# Editing a nanobody against a bacterial pyridoxamine 5'-phosphate oxidase domain protein

The target was a bacterial protein containing a pyridoxamine 5'-phosphate oxidase N-terminal domain, and the binder was a 125-residue nanobody.

Target sequence: MEEFKTAMGHLQEKFGNKDNLIGISTIALEPSTDGQPQPDARFVDAYYEDGAFYTVTYATTKKIQQITANPHVALCYVVDSFTATGRGENLGWVKAEKNLELAAKLREIFAEWYQDANNDEDPNTCILKVTLEQGLWNFPHEGRSTAIDFMAKTVVHKG

Starting nanobody: EVQLLESGGGLVQPGGSLRLSCAASGRTSDRYYYGWFRQAPGKGREFVATIFMALGFTYYGDSVKGRFTISRDNSKNTAYLQMNSLRAEDTAVYYCAAVFHPERLSARESDYKYWGQGTQVTVSS

Predicted structure:
């Protein structure tokens, strides 16, 4: 529990209160040509808070349709070696009453581009929440890694 | 709110080189693709090249691949187009344009929201 709280503090320092450019992978609606499930992926701008990443997108996009069908996602942070798995959830329209406070925060965090990308009056403009489940933070120059189980609230250090 | 200013155009002989600059000011962000389009007399705008400022991903139109190189300097919010082996058909007004980081890379001019005033490039003997 102490190690988990410390790890969460480090994640907050790394990702908190800023626009993070992350890759997210989802499960495609259609299988590959050989009939196997296949991933799909894209970059999103995301706000991190308390074990979750939040992005503003449109409900009509492939990623929202894919997450609606299968909520399992993976993500990676391009600059450093942090990867994770989690579950995606469409929280609904940015102007829904339950979302007003979060949407205001997201507009602040993404202020450099938000008005160019989003029409808040469009009911399809929605908040995607990705709740982290498993994370791996590699520190290759230090020969170590940290594995985080967000669900069990445990941490395993290696190296 | 984002203003784009092109520079570096001019007159050059065939086979020569020019470097165009696109300086962004106002509310800038590295979350944009900055690109170049060109318009020859009597023709529509043609996609030339684009770069994603945050990560440096590039894409080129077929007519300029291997001759033109797009680059960026994030500290100056500036994109550059190095044009080598210039030909008469490269004569055009070159426009800088910007679009927010879409899920898909776009070469369509209708997707670009901000535009510069253009700079003339003339390739002539």
């Amino acid at each position: 529990m102490e190690e988990f709280k410390t790890a969460m503090g480090h994640l907050q320092e790394k990702f908190g209160n800023k626009d993070n450019l992350i890759g997210i992978s989802t499960i495609a609606l259609e299988p590959s040509t050989d009939g196997q499930p296949q991933p799909d992926a894209r970059f999103v701008d995301a706000y991190y808070e308390d074990g979750a990443f939040y992005t503003v997108t449109y409900a009509t996009t492939k990623k929202i349709q894919q997450i609606t069908a299968n909520p399992h996602v993976a993500l990676c942070y391009v600059v450093d070696s942090f990867t994770a798995t989690g579950r995606g959830e469409n929280l609904g329209w940015v102007k829904a009453e339950k979302n007003l406070e979060l949407a205001a925060k997201l507009r602040e965090i993404f202020a450099e581009w938000y008005q160019d990308a989003n029409n808040d009056e469009d009911p399809n403009t929605c908040i995607l929440k990705v709740t982290l489940e498993q994370g791996l933070w590699n520190f290759p120059h230090e020969g170590r890694s940290t594995a985080i189980d967000f669900m069990a609230k445990t941490v395993v250090h290696k190296g | 709110e984002v203003q784009l200013l092109e520079s570096g155009g001019g007159l050059v002989q065939p086979g020569g080189s020019l470097r165009l600059s696109c300086a962004a000011s106002g509310r800038t962000s590295d979350r944009y693709y900055y690109g170049w389009f060109r318009q020859a007399p009597g023709k529509g705008r043609e996609f030339v090249a684009t770069i994603f400022m945050a990560l440096g991903f590039t894409y080129y139109g077929d007519s300029v691949k291997g001759r033109f190189t797009i680059s960026r300097d994030n500290s100056k919010n500036t994109a550059y187009l190095q044009m080598n082996s210039l030909r008469a058909e490269d004569t055009a007004v070159y426009y800088c344009a910007a679009v927010f980081h879409p899920e898909r890379l776009s070469a369509r001019e209708s997707d670009y929201k901000y535009w510069g005033q253009g700079t003339q490039v003339t390739v002539s003997s």

Every structure and binding effect described here was computed, and none was measured. Residues are numbered sequentially along each chain, without an antibody numbering scheme.

## The site

The target's binding surface combined strand residues (N20, L21, R42 to D45, T57), loop residues (D19, E112, W113) and helical residues (K63, Q115 to A117). It was largely acidic, with hydrophobic side chains at L21, F43 and W113 and basic ones at R42 and K63.

All three of the nanobody's binding loops reached it. CDR1 faced target D19, D45, E112, W113 and D116, CDR2 lay against L21 and F43, and CDR3 met R42, K63, W113, D116 and A117. Each trial edited the template, meaning the best design up to that point, and was compared with it. All edits were in the binder.

## Trial 1: S29E and A54V

In CDR1, S29 lay against target E112 and hydrogen-bonded to it, while A54 in CDR2 only grazed target L21. With glutamate and valine in their places, the variant scored far below the template and was discarded.

It could not be placed on the target with confidence. A glutamate beside E112 might be repelled, and a branched valine might crowd L21, but the effects could not be separated.

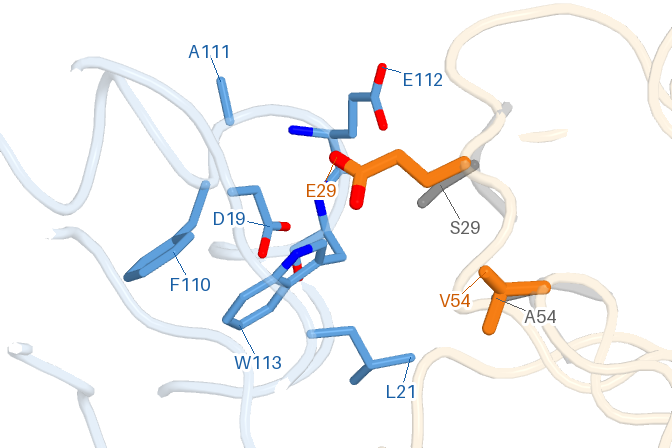
S29E and A54V overlaid on the template's pose near target L21, E112 and W113, with old side chains in gray, new ones in orange and target residues in blue. In every panel, a dashed line is a polar contact in that particular model; the text counts only contacts that most of the models share.

## Trial 2: F100L

F100 in CDR3 rested on target W113 and A117. Changing it to leucine was predicted to impair binding, so phenylalanine stayed.

Leucine still touched both residues, but binder Y32 lost its packing against target W113 and D116. The flat ring may therefore have helped to seat Y32 in a way that a smaller, branched side chain could not.

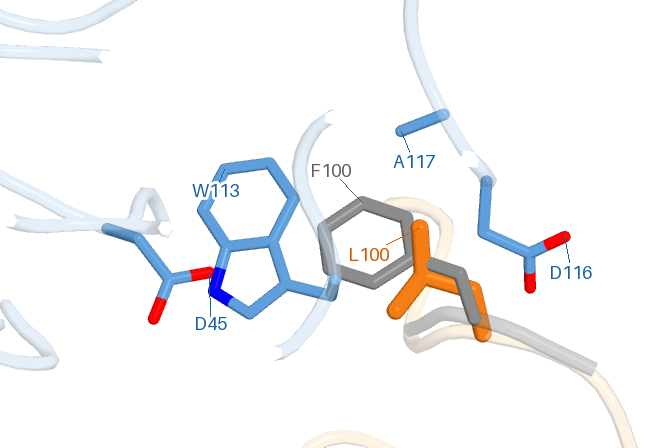
F100L beside target D45, W113, D116 and A117.

## Trial 3: F100Y

The same phenylalanine, on target W113 and A117, was next changed to tyrosine. The predicted effect was positive, and this variant became the template.

Y100 preserved both contacts and added a hydrogen bond to target D45. Tyrosine differs from phenylalanine only by a hydroxyl, so the likely benefit was a donor placed near a carboxylate without sacrificing the ring.

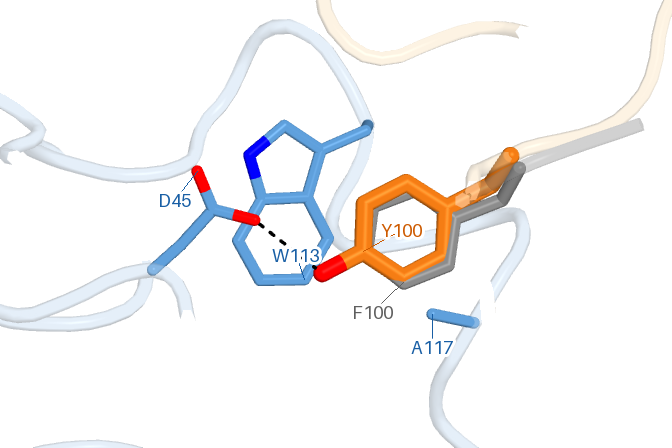
F100Y with target D45, W113 and A117.

## Trial 4: R27Y

R27 in CDR1 lay along target E112, hydrogen-bonded to its backbone and formed a salt bridge with target D116. The tyrosine variant ranked worse and was not kept.

Y27 made no lasting contact with the target. Losing the arginine's interactions may have contributed, although the cost could also have come from accommodating a bulky ring in the loop.

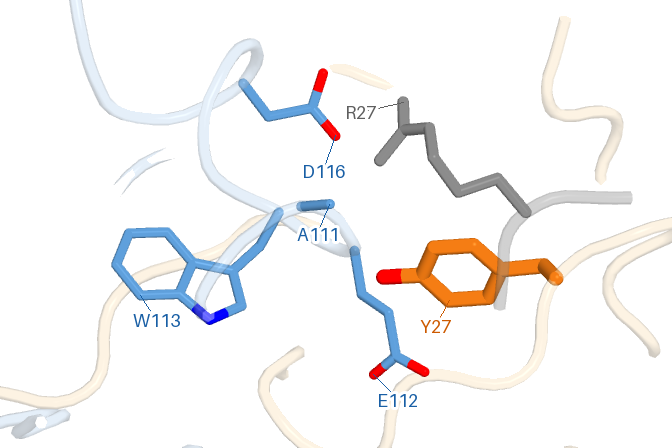
R27Y near target A111, E112, W113 and D116.

## Trial 5: K113E

Binder K113, in CDR3, leaned on target D116 and formed a salt bridge with it. Reversing its charge gave a design that was inferior by the score, and lysine was retained.

The glutamate sat close to D116. An attractive pair had become a pair of negative charges, which probably accounted for the decline.

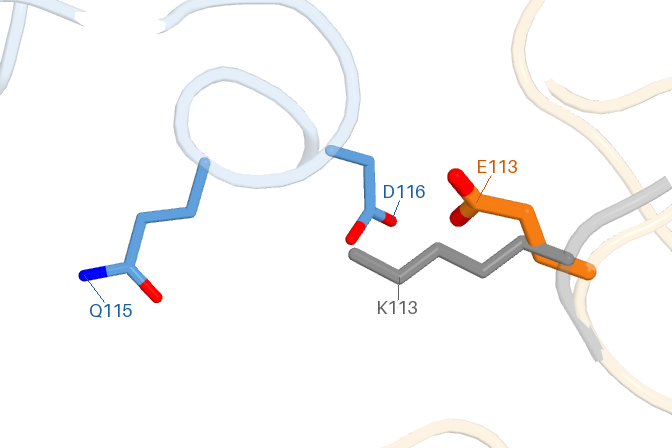
K113E next to target Q115 and D116.

## Trial 6: R31H

R31 in CDR1 formed salt bridges with target D19 and D45, hydrogen-bonded to the D19 backbone, and lay against L21, D45 and W113. With histidine here, the design scored below the template and was dropped.

H31 hydrogen-bonded to both aspartates and still touched D45, but the salt bridges and the packing on L21 and W113 were gone. Being shorter and mostly uncharged at neutral pH, histidine apparently filled only part of arginine's role.

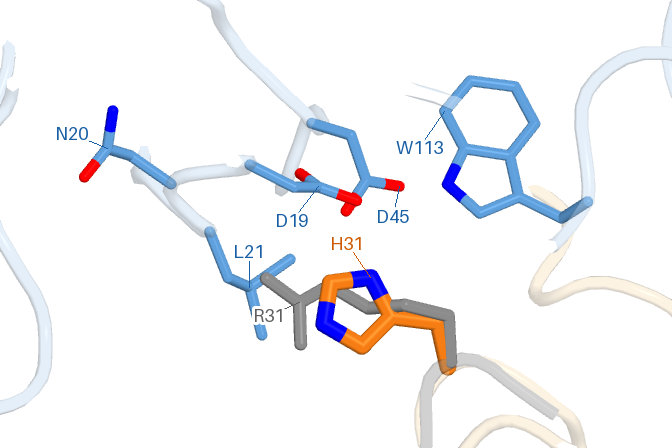
R31H among target D19, L21, D45 and W113.

## Trial 7: E103Q and K113Y

These edits neutralized two CDR3 charges. E103 had lain against target R42 and K63, forming a salt bridge with K63, and K113 had paired with target D116. Together the edits were predicted to impair binding greatly, and neither was adopted.

Q103 merely brushed target F43, V44 and K63, while binder Y113 rested on D116 with no charge to offer. The loss of both salt bridges was a plausible cause, though each edit's share remained unknown.

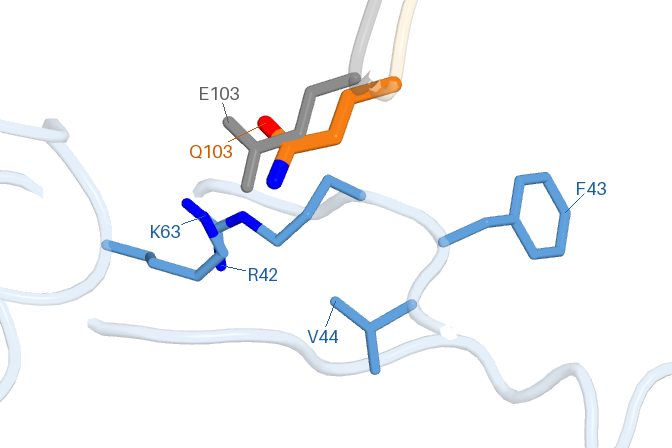
E103Q with target R42, F43, V44 and K63.

## Trial 8: R31Q and L55R

Glutamine replaced R31, the partner of target D19 and D45. Arginine replaced L55 in CDR2, which had nestled against target L21, F43 and V78. The variant ranked far worse, leaving the template unchanged.

No reliable binding pose emerged. One edit removed a positive charge from an acidic patch and the other introduced one at a hydrophobic patch, so either could have been responsible.

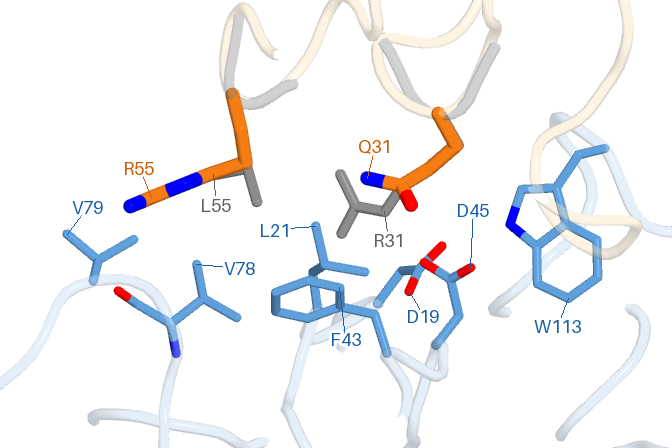
R31Q and L55R overlaid on the template's pose, with target D19, L21, F43, D45 and V78.

## Trial 9: R27I and Y33N

Isoleucine replaced R27, which engaged target E112 and D116, and asparagine replaced Y33, a CDR1 residue with no persistent target contact. This pair was superior by the score, and both edits entered the template.

Neither new side chain held a contact with the target. Nearby, binder T28 gained a hydrogen bond to target E112 as S29 lost its own, and R31 ceased to pack on target W113. These shifts suggested that CDR1 had settled differently, but they did not clearly explain the gain, and neither edit could be credited alone. The result did show that the R27 salt bridge was dispensable in this combination, so its loss may not have been the whole story for R27Y.

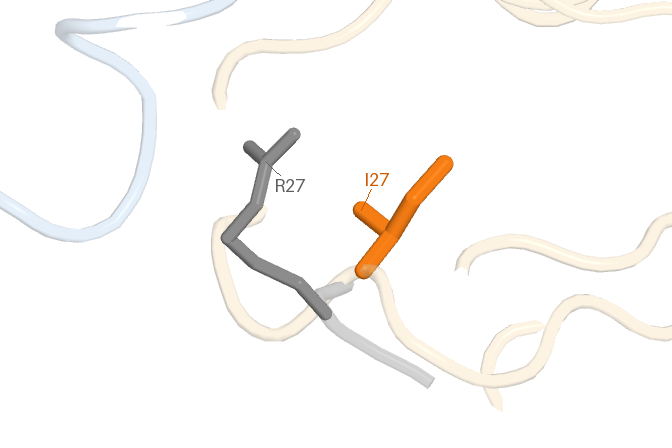
R27I with the unedited binder overlaid on the variant's pose and no target residue near enough to draw.

## Trial 10: R108S

R108 in CDR3 had no sustained contact with the target. Substituting serine left the ranking essentially unchanged, and the template kept its arginine.

Serine did not engage the target either. The position seemed tolerant, presumably because its charge had no partner across the interface.

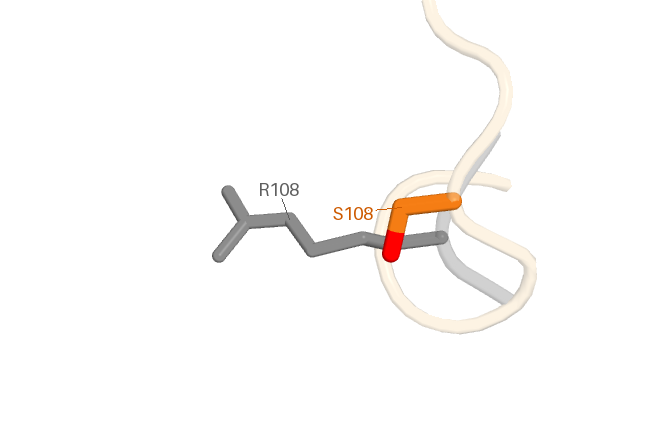
R108S, with no target residue within drawing range.

## Trial 11: F52I and Y100L

Two aromatic residues became aliphatic: F52 in CDR2, which rested on target L21, and Y100, which touched target W113 and A117 and hydrogen-bonded to D45. The predicted effect was strongly negative, and both rings were retained.

The variant had no dependable pose. Leucine lacks the hydroxyl that reached D45 and had already fared poorly at position 100 in trial 2, but the contribution of F52I could not be isolated.

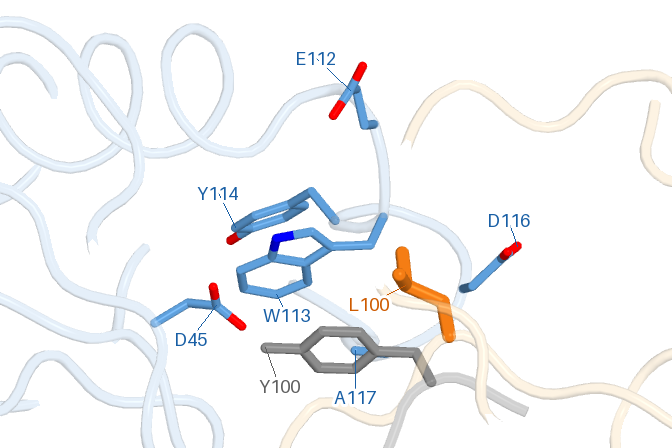
Y100L overlaid on the template's pose, near target D45, W113, D116 and A117.

## Trial 12: H101N

H101 followed Y100 in CDR3 and made no stable contact with the target. Asparagine in its place was predicted to improve binding, and the edit was carried forward.

N101 also stayed clear of the target, so contacts did not explain the gain. An effect on the shape of CDR3 was possible but unproven.

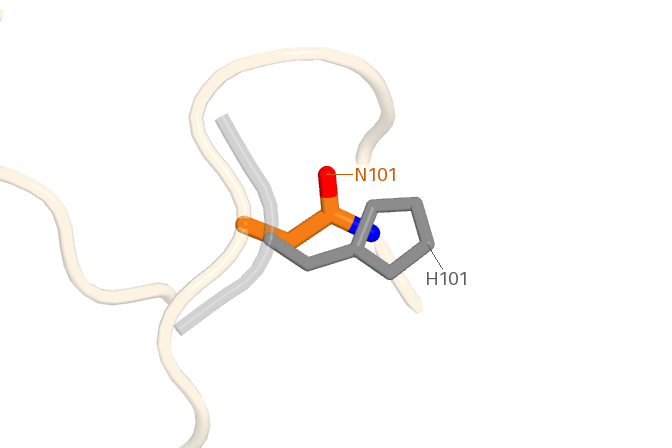
H101N, with no target residue close enough to appear.

## Trial 13: R31P

In the current template, R31 still bridged target D19 and D45, bonded to the D19 backbone and lay against L21. The proline variant scored far below the template and was set aside.

Its position on the target was uncertain. Proline has neither charge nor a hydrogen-bond donor, and it restricts the backbone, so it may have both removed the polar interactions and distorted CDR1.

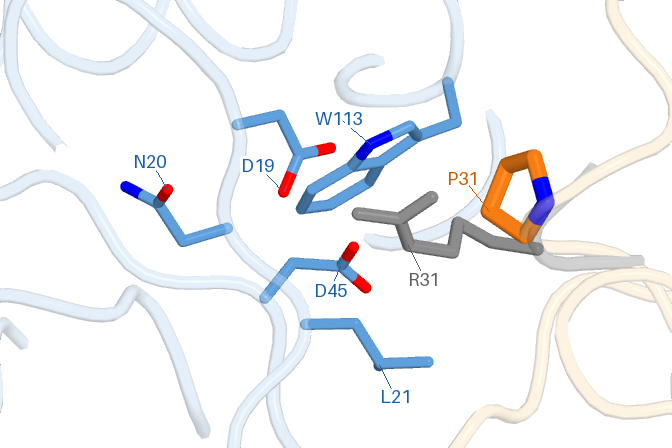
R31P beside target D19, L21, D45 and W113.

## Trial 14: R31K

Lysine was tried at the same position, conserving the positive charge between target D19 and D45. By the score, this variant was markedly inferior, and arginine remained.

K31 kept the salt bridges to both aspartates and the packing on L21 and D45, losing only the hydrogen bond to the D19 backbone. Charge alone was evidently insufficient. Arginine's flat guanidinium group can donate hydrogen bonds in several directions, and that geometry may have mattered. Even so, the contacts did not fully explain the size of the drop, since histidine had lost more of them at a smaller cost on an earlier template.

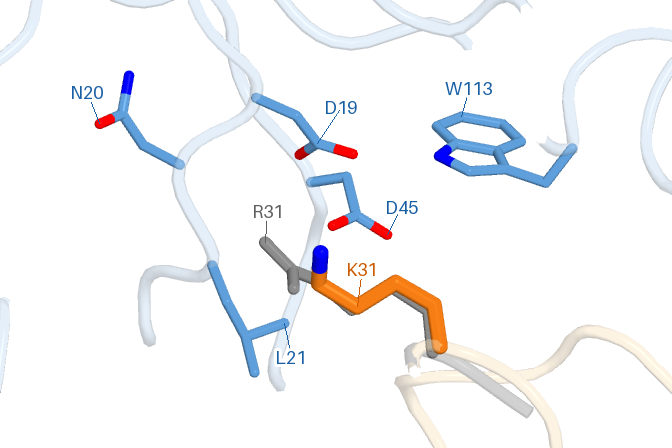
R31K with target D19, L21, D45 and W113.

## Trial 15: F52L

F52, which lay on target L21, was changed to leucine on its own. The design ranked worse, and the edit was not taken up.

L52 no longer held a contact with the target. Hydrophobicity seemed not to be enough here, probably because the reach and breadth of the ring were needed to meet L21.

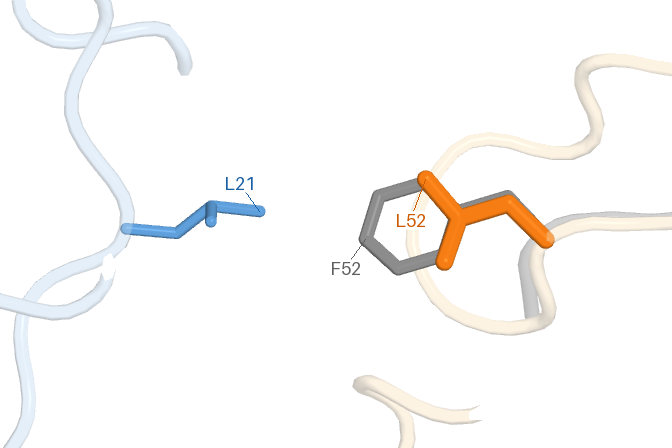
F52L and target L21.

## Trial 16: S29T

S29 now rested against target E112 without a hydrogen bond. With threonine, the design scored about level with the template, which therefore kept serine.

T29 touched E112 just as serine had. The extra methyl group appeared to be tolerated without adding anything useful.

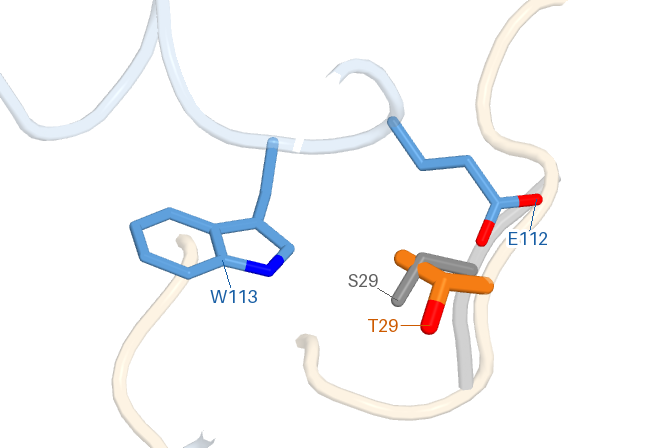
S29T near target E112 and W113.

## Trial 17: R31L

Leucine replaced R31, whose side chain touched target L21 and paired with D19 and D45. The predicted effect was large and negative, so the template stood.

The variant could not be positioned confidently. Leucine might mimic the hydrocarbon stem of arginine, but it probably left both aspartates without the polar partner they had shared.

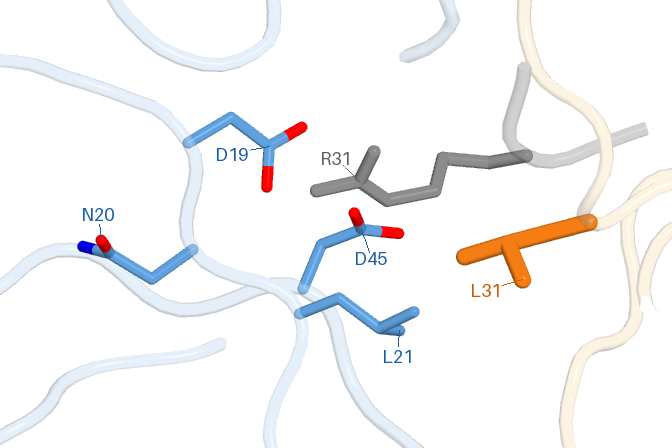
R31L among target D19, N20, L21 and D45.

## The final design

The best design was the template established in trial 12, carrying R27I, Y33N, F100Y and H101N. It ranked far better than the starting nanobody, and its interface was predicted with confidence. Of the retained edits, only F100Y placed a new side chain in lasting contact with the target.

Final sequence: EVQLLESGGGLVQPGGSLRLSCAASGITSDRYNYGWFRQAPGKGREFVATIFMALGFTYYGDSVKGRFTISRDNSKNTAYLQMNSLRAEDTAVYYCAAVYNPERLSARESDYKYWGQGTQVTVSS

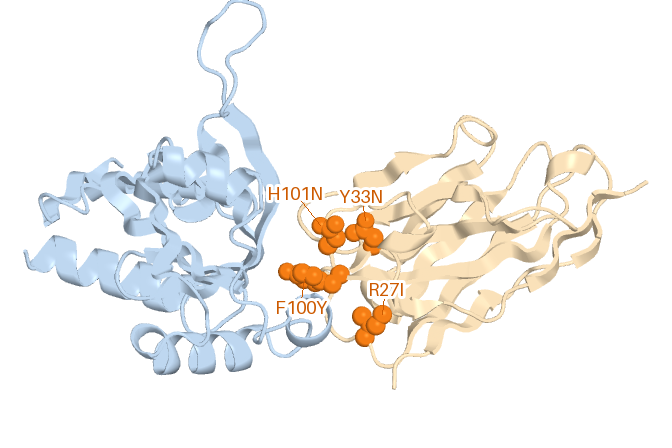
The whole final complex, with the target in pale blue, the binder in pale orange and the side chains that differ from the start as orange spheres.

## What this target wants from a binder

The predictions favored arginine at binder position 31, where it engaged target D19 and D45 together. Every replacement tried fell short, including lysine. They also favored aromatic side chains at binder positions 52 and 100: phenylalanine against target L21, and tyrosine against W113 and A117 with its hydroxyl reaching D45.

Around this core, the preferred designs matched the target's charges, with binder K113 opposite D116 and binder E103 opposite K63, although E103 was only tested alongside another edit. Binder L55 and F57 covered the hydrophobic patch at L21 and F43, binder Y32 and Y114 hydrogen-bonded to D116, and binder T28 bonded to E112. These were features of the modelled interface that no single edit tested. Position 29 accepted serine or threonine, and position 108 tolerated serine.

The predictions argued against replacing R31, trading the rings at 52 and 100 for aliphatic side chains, putting tyrosine at 27, or placing a negative charge beside target D116. Paired edits raised more tentative cautions about an acid near target E112 and a charge on the hydrophobic patch. They also favored exploring loop positions outside direct contact, since I27 with N33, and separately N101, improved the ranking without holding on to the target themselves.